The target was a protein from Rhodobacterales annotated as NADH dehydrogenase subunit E. The site addressed by the binder, an antibody Fv, was largely helical and combined hydrophobic patches with small polar residues and several basic side chains.

Target sequence: MIRHLAYPALIALMAAPASAAPITEDPEIKSVMIENMIVTELTSLCPGLAPRTRQVNAQAKSMLARITEKGYGADEVQALQDPAYLAELSRESDAFFAANGVEKRNTEAMCAFGKAQIAARSPLGKLMKNR

Starting Fv: VH: QVQLVQSGAEVKKPGASVKVSCKASGYILPDDEFHWVRQAPGQGLEWMGRIYYNSGRTKYAPRLQDRVTMTRDTSTSTVYMELSSLRSEDTAVYYCARYNPLFRSFYWGQGTTVTVSS VL: DVVMTQSPLSLPVTLGQPASISCKSSQSFLDEDTEAQIHWFQQRPGQSPRRLIYKDLSPFSGVPDRFSGSGSGTDFTLKISRVEAEDVGVYYCMQALGDLVTFGQGTRLEIK

Here is the predicted structure of the unmutated complex.
Amino acid sequence: MIRHLAYPALIALMAAPASAAPITEDPEIKSVMIENMIVTELTSLCPGLAPRTRQVNAQAKSMLARITEKGYGADEVQALQDPAYLAELSRESDAFFAANGVEKRNTEAMCAFGKAQIAARSPLGKLMKNR
Amino acid sequence: QVQLVQSGAEVKKPGASVKVSCKASGYILPDDEFHWVRQAPGQGLEWMGRIYYNSGRTKYAPRLQDRVTMTRDTSTSTVYMELSSLRSEDTAVYYCARYNPLFRSFYWGQGTTVTVSS
Amino acid sequence: DVVMTQSPLSLPVTLGQPASISCKSSQSFLDEDTEAQIHWFQQRPGQSPRRLIYKDLSPFSGVPDRFSGSGSGTDFTLKISRVEAEDVGVYYCMQALGDLVTFGQGTRLEIK
Repeated sequence: MIRHLAYPALIALMAAPASAAPITEDPEIKSVMIENMIVTELTSLCPGLAPRTRQVNAQAKSMLARITEKGYGADEVQALQDPAYLAELSRESDAFFAANGVEKRNTEAMCAFGKAQIAARSPLGKLMKNR
Repeated sequence: QVQLVQSGAEVKKPGASVKVSCKASGYILPDDEFHWVRQAPGQGLEWMGRIYYNSGRTKYAPRLQDRVTMTRDTSTSTVYMELSSLRSEDTAVYYCARYNPLFRSFYWGQGTTVTVSS
Repeated sequence: DVVMTQSPLSLPVTLGQPASISCKSSQSFLDEDTEAQIHWFQQRPGQSPRRLIYKDLSPFSGVPDRFSGSGSGTDFTLKISRVEAEDVGVYYCMQALGDLVTFGQGTRLEIK
């Protein structure tokens, strides 16, 4: 619908609660943060990959706009750096690579995966380029 | 809260080496980068190099690449910078800085004063 | 190496007036997919530097609204809309292009 098209749970036509949900429970913000983490893990490890920094910055600006739209202030935004939340993001990143059959400590596999994402023009591949 | 705590001040003679530690608190992301920056008395900031935390891959400033080594110990959340063949012009405050690409931010350590004198 | 050139190197400003600091890169690594990564740092007397702005993205900084950044290509600007006494210090730009990082020389901001 007007945002990320509904997650399966959101297809049940849920309205946002009257009070704002904690920022760490926002699925749209979490999705952006996980995606950015994955891009950075690939591009920092694989010399043949580079981020499309204009696209990555546009994503960050979009996340900023969502934070403002939802009324989150500085205190709420600081929760995005809580160790428990970051550990959750890291586990979801690990699960993503595992689901795609990619061993994160294998540089060759990580490079090949990133290049395949670029070639497929997947959402992740649109944030990276071959160097 | 992210904090970077560096080892204490050091006094060294010319020709010696110095190894400065930087311990990060909180959760370290796989994409974290640690930079080392020094500042001679009354001077500006000079970038020395960076280490990628997850891979251990490094890049050094060309001026220093023959003398600098950066390492990390993931079991203690600590990064190290070692500078060898010290000269009097290496007298400076040495900072570690943690860059997180997700947040586009740098967090700086308190600095470590290294004095090289005979 | 990329050289970052700041101007002015010394900037006396009257309290409450605007200030503008320029940072120019000797090289560009801009194409349709890539931007230079520009950070601005403030170093107050006797303190470690602190990050002010990554370009125009500031949701995580806690930096006062009077600070803003702009620019593209090789030319970047830090603006302070109304200078306050606490703004005294040295301001550095930093550019990362590829694997190398370079600081500008610094701009000393003082209240006249």

Every structure and effect on binding described here was computed, and none was measured. Binder residues carry the prefix HC (heavy chain) or LC (light chain), whereas residues without a prefix belong to the target. Numbering is sequential along each chain. Each variant was made from, and compared with, the best design up to that point, termed the template.

The first variant combined HC Asp31 to Ser with LC Tyr54 to Phe and was a far better predicted binder. In CDR-H1, the aspartate had rested against Thr40; serine kept this contact and added a hydrogen bond, suggesting that a small neutral hydroxyl suited the threonine better than a carboxylate. The framework tyrosine had only grazed Asn57, and phenylalanine made no lasting contact. Elsewhere, HC Asn54 gained a hydrogen bond to Ser44, HC Leu102 reached Met37 and LC Pro59 reached Ile67, while HC Leu29 left Leu86 and LC Leu57 left Lys61. This comparison alone could not divide the credit, and both substitutions entered the template.

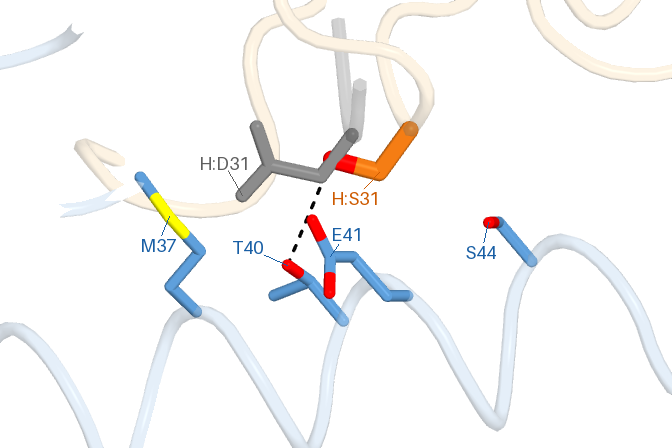
HC Asp31 to Ser, with the old side chain in gray, the new one in orange, and target Met37, Thr40, Glu41 and Ser44 in blue. These views use one predicted model apiece and draw its polar contacts as dashes; the description keeps to bonds found in a majority of the models.

Changing LC Leu57 to Phe had a neutral predicted effect. This CDR-L2 leucine had no persistent partner in the template, and the larger ring only brushed Ala60 and Leu64, probably burying too little surface to matter. Leucine was retained.

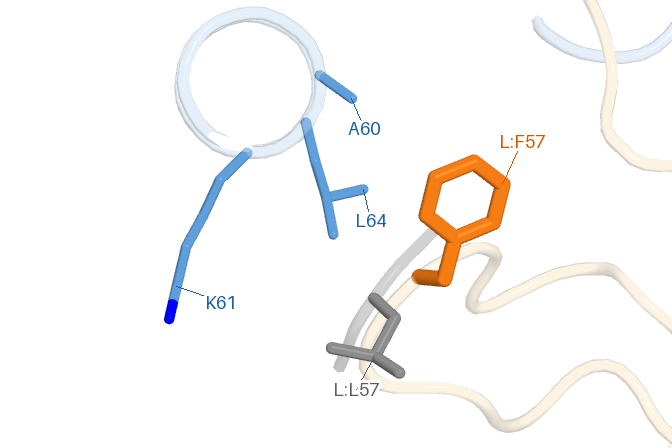
LC Leu57 to Phe, shown with target Ala60, Lys61 and Leu64.

HC Asn54 to Arg, in CDR-H2, gave a comparable predicted binder and was not adopted. The hydrogen bond to Ser44 disappeared and arginine found no stable partner, although LC Phe60 gained contact with Met33. The asparagine's bond therefore appeared either dispensable or readily compensated.

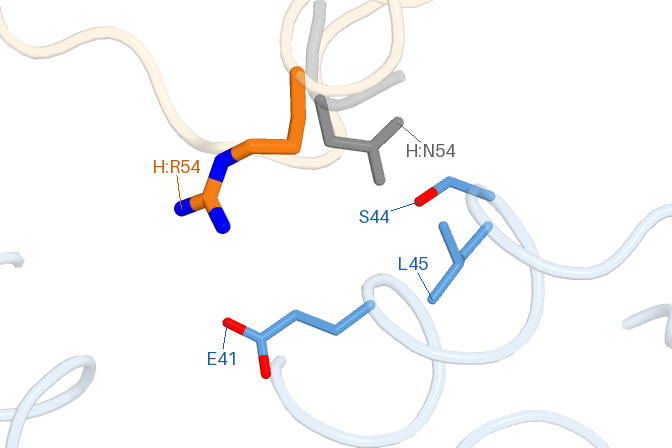
HC Asn54 to Arg, shown with target Glu41, Ser44 and Leu45.

The reversion of LC Phe54 to Tyr had a positive predicted effect and supplied the next template. Where phenylalanine had been disengaged, tyrosine lay against Asn57 and hydrogen-bonded to it, consistent with a useful pairing of hydroxyl and amide. LC Glu35 also settled against Asn57, LC Asp56 formed a salt bridge with Lys61, and LC Leu57 returned to that lysine, while LC Pro59 withdrew from Leu64 and Ile67. Because this design differed from the start only by HC Asp31 to Ser, the net gain so far could be assigned to the serine.

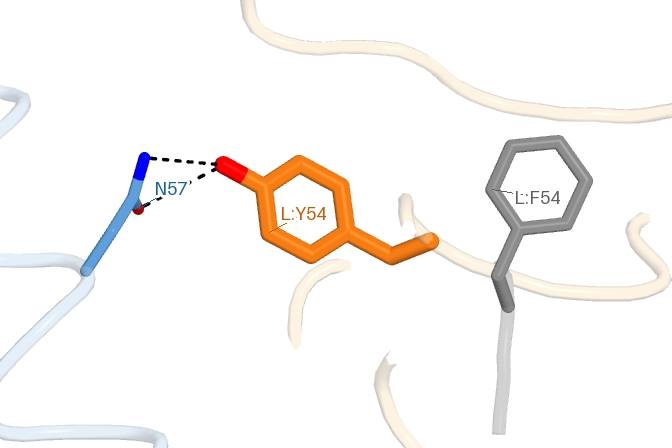
LC Phe54 to Tyr, shown with target Asn57.

Predicted binding was essentially unchanged by LC Phe29 to Tyr. Neither ring engaged the target from this CDR-L1 position, so the added hydroxyl had no partner across the interface. The template stayed as it was.

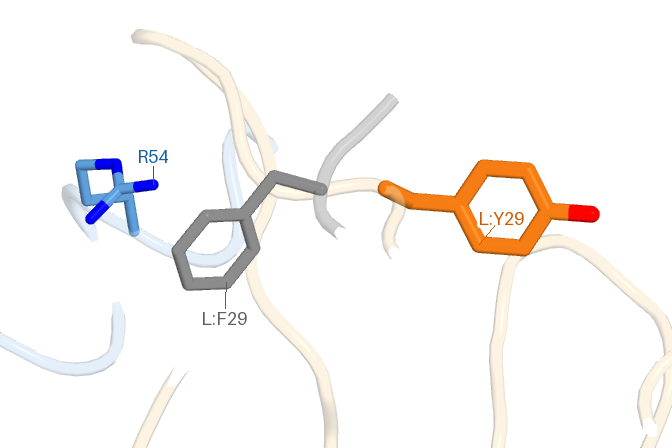
LC Phe29 to Tyr, shown with target Arg54.

The variant carrying LC Glu35 to Thr was a poorer predicted binder and was set aside. This CDR-L1 glutamate had made a backbone hydrogen bond with Thr53, lain along Arg54 and Asn57, and hydrogen-bonded to Asn57. Threonine preserved none of this. The Fv also shifted on the target, with LC Asp31 losing its backbone hydrogen bond with Arg54 and LC Asp33 its packing and salt bridge with Arg52. A short, branched side chain probably could not span the distance covered by glutamate, loosening the surrounding loop.

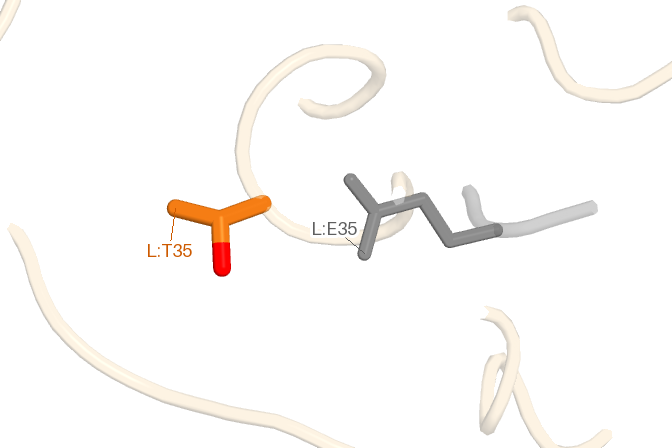
LC Glu35 to Thr, with the previous binder superimposed on the new pose and no target residue near enough to be drawn.

Substitution of HC Arg104 to Phe produced a better predicted binder, which became the template. The CDR-H3 arginine had merely skimmed Val56, Asn57 and Ala60, whereas phenylalanine sat against Val56 and Ala60. LC Lys55 additionally came into contact with Asn57. Valine and alanine offer a nonpolar surface with nothing to balance a positive charge, which plausibly explained the preference for an aromatic ring.

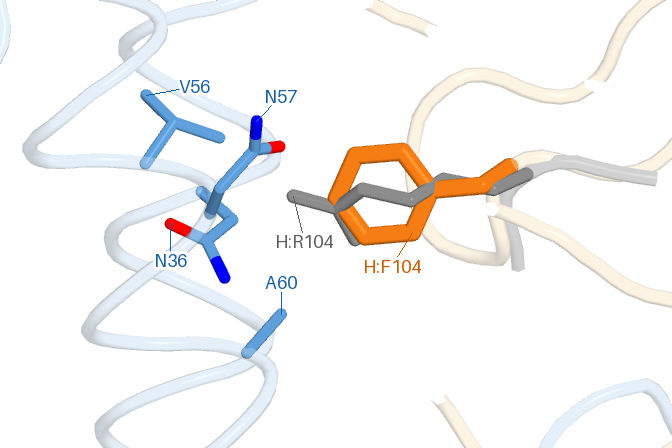
HC Arg104 to Phe, shown with target Asn36, Val56, Asn57 and Ala60.

When LC Leu57 to Phe was paired with LC Ala96 to Gly, the predicted effect was neutral. Leucine had touched only Lys61, while the ring now covered Asn57, Ala60 and Leu64 as well. Neither residue at LC position 96, in CDR-L3, engaged the target. Meanwhile, HC Ser55 lost its hydrogen bond to the Ser44 backbone, and HC Arg57 moved away from the similarly charged Arg131. Gains and losses may have cancelled, and neither substitution was kept.

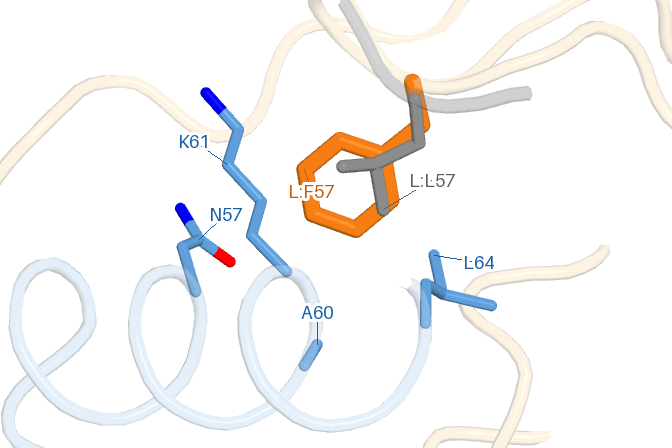
LC Leu57 to Phe, shown with target Asn57, Ala60, Lys61 and Leu64.

Together, HC Tyr52 to Ser and LC Asp56 to Pro had a negative predicted effect and were discarded. The CDR-H2 tyrosine had leaned on Ser44, which the smaller serine scarcely reached, and proline in CDR-L2 abolished the salt bridge with Lys61. HC Ser55 also lost its bond to Ser44 and LC Tyr54 its packing against Asn57, although HC Arg57 gained a hydrogen bond to the Leu45 backbone. Either substitution, or both, could have been responsible.

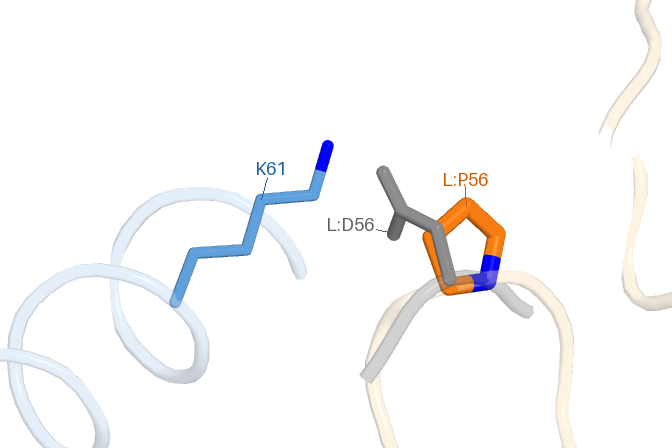
LC Asp56 to Pro, shown with target Lys61.

LC Ile38 to Leu made no appreciable predicted difference and was not carried forward. The exchange conserved size and hydrophobicity at a CDR-L1 position where neither residue maintained contact with the target.

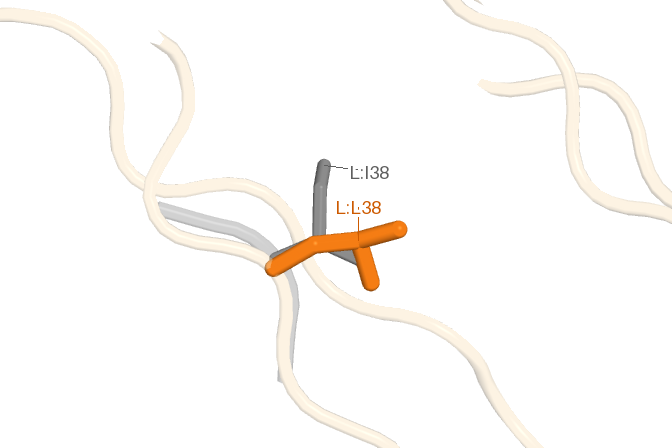
LC Ile38 to Leu, with no target residue near enough to be drawn.

With LC Glu32 to Trp, the Fv was an equivalent predicted binder, so glutamate remained. The backbone hydrogen bond with Arg54 survived, the indole lay against Arg52, and neighbouring LC Asp33 gained a salt bridge with Lys129. The contacts did not explain why these additions brought no benefit.

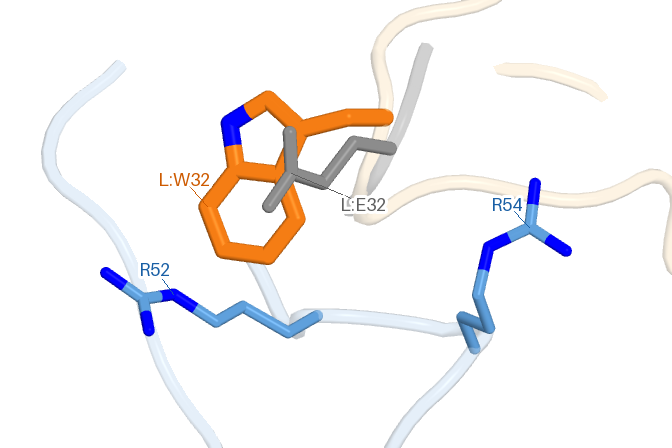
LC Glu32 to Trp, shown with target Arg52 and Arg54.

Combining HC Arg57 to Thr with LC Ser61 to Arg left predicted binding much as before. The CDR-H2 arginine had hydrogen-bonded to the backbone of Thr43 and Ser44 and rested on Pro47, but had also stood close to Arg131. Threonine removed both the contacts and the possible repulsion. In CDR-L2, the new arginine kept the serine's contact with Gln78 and added a salt bridge with Asp75, while elsewhere LC Asp33 parted from Lys129. These changes may have offset one another, and the template was unaltered.

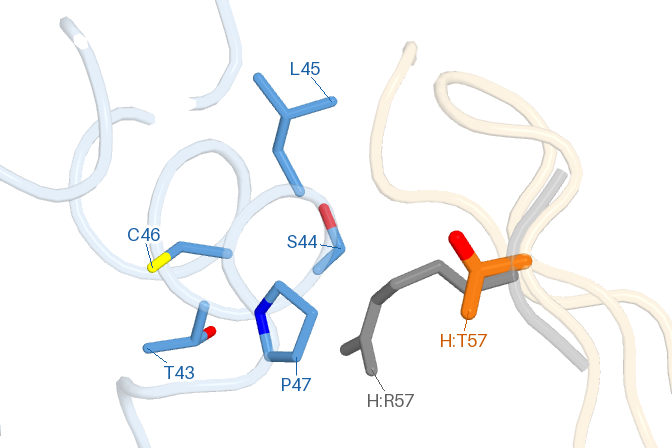
HC Arg57 to Thr, shown with target Thr43, Ser44, Leu45, Cys46 and Pro47.

The predicted effect of LC Ser61 to Tyr was neutral. Tyrosine extended the contact from Gln78 to Ala74 and Asp75 and hydrogen-bonded to the latter, while HC Arg57 moved away from Arg131 and LC Asp33 from Lys129. Since neither variant with a larger residue here had improved on the template, reaching Asp75 seemed to offer little. Serine was kept.

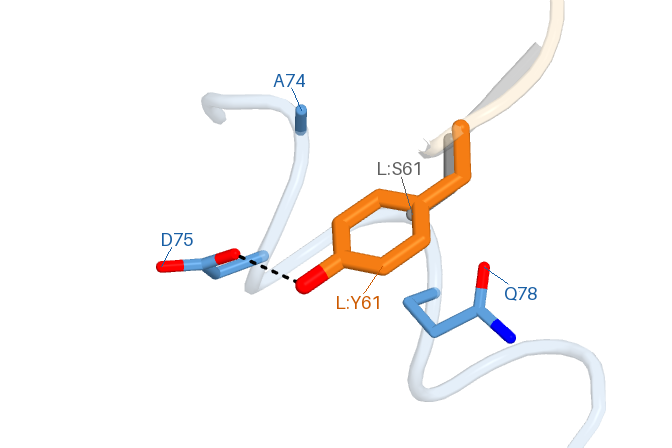
LC Ser61 to Tyr, shown with target Ala74, Asp75 and Gln78.

HC Ser55 to Ile yielded a poorer predicted binder and was rejected. Both residues contacted Leu45 from CDR-H2, but only serine hydrogen-bonded to the Ser44 backbone. LC Asp33 also lost contact with Lys129 and LC Lys55 with Asn57, and HC Arg57 drew away from Arg131. The missing hydroxyl may have contributed, yet the same bond had been lost without net cost in an earlier variant, so the bulk of isoleucine may also have mattered.

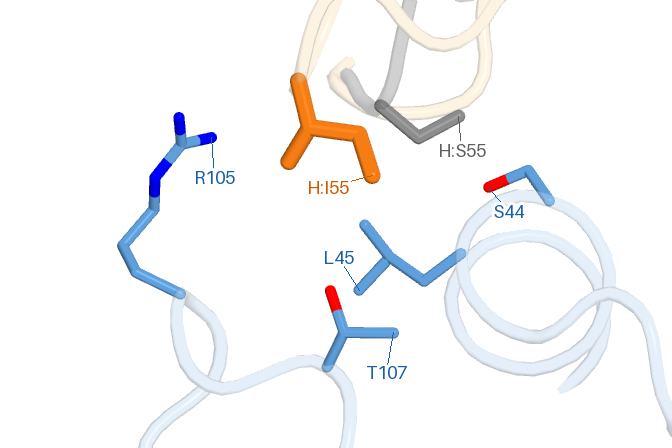
HC Ser55 to Ile, shown with target Ser44, Leu45, Arg105 and Thr107.

Changing HC Ile28 to Thr gave a similar predicted binder, and isoleucine stayed. Neither side chain held a contact with the target, which probably accounted for the tolerance of this CDR-H1 position to a more polar residue.

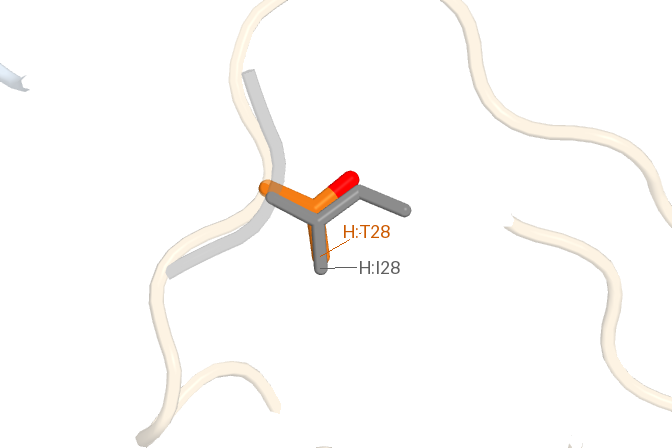
HC Ile28 to Thr, with no target residue near enough to be drawn.

For LC Thr34 to Leu, the predicted effect was negligible and the substitution was not retained. Leucine preserved the backbone hydrogen bond with Arg54 but lost the threonine's bond to Lys129. That lysine instead formed a salt bridge with LC Asp33, which may have compensated.

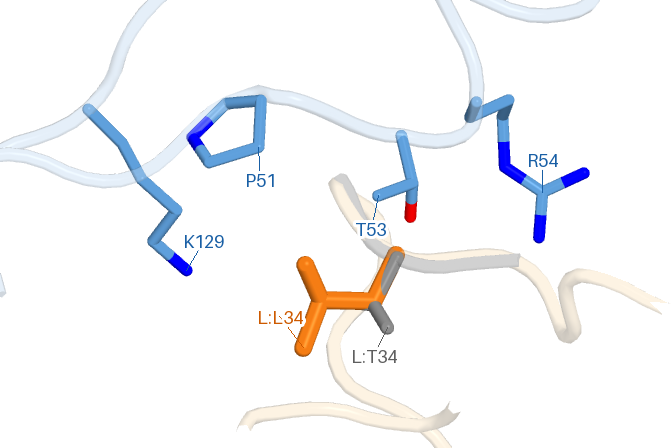
LC Thr34 to Leu, shown with target Pro51, Thr53, Arg54 and Lys129.

The best design overall was the template carrying HC Asp31 to Ser and HC Arg104 to Phe, with the light chain back at its starting sequence. It was a far better predicted binder than the starting Fv, and its interface was modelled with confidence.

Final Fv: VH: QVQLVQSGAEVKKPGASVKVSCKASGYILPSDEFHWVRQAPGQGLEWMGRIYYNSGRTKYAPRLQDRVTMTRDTSTSTVYMELSSLRSEDTAVYYCARYNPLFFSFYWGQGTTVTVSS VL: DVVMTQSPLSLPVTLGQPASISCKSSQSFLDEDTEAQIHWFQQRPGQSPRRLIYKDLSPFSGVPDRFSGSGSGTDFTLKISRVEAEDVGVYYCMQALGDLVTFGQGTRLEIK

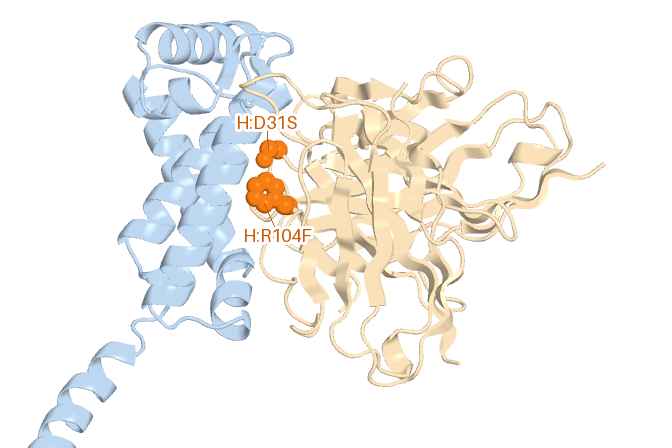
The final complex, with the target in pale blue, the binder in pale orange, and side chains that differ from the start as orange spheres.

Taken together, the predictions favoured a heavy chain with small hydroxyl-bearing residues along the helix from Thr40 to Leu45: serine over aspartate at HC position 31, and serine over isoleucine at HC position 55. Against Val56 and Ala60, they preferred an aromatic ring to a positive charge at HC position 104. HC Leu102 and HC Phe103 around Met33, and HC Tyr27 near Pro83 and Leu86, supplied further packing in the model, although none was varied.

On the light chain, the predictions favoured polar complementarity, with a long glutamate at LC position 35 beside Thr53, Arg54 and Asn57, and tyrosine at LC position 54 to hydrogen-bond with Asn57. Acidic residues faced the target's basic ones, LC Asp33 pairing with Arg52, LC Asp56 with Lys61 and LC Asp99 with Arg131, though their individual contributions were not isolated. Larger side chains at LC positions 32, 57 and 61 added contacts without predicted benefit. The changes to avoid, on this evidence, were shortening LC Glu35, removing the hydroxyl of LC Tyr54, placing a bulky hydrophobic residue at HC position 55, and giving up HC Tyr52 and LC Asp56 together.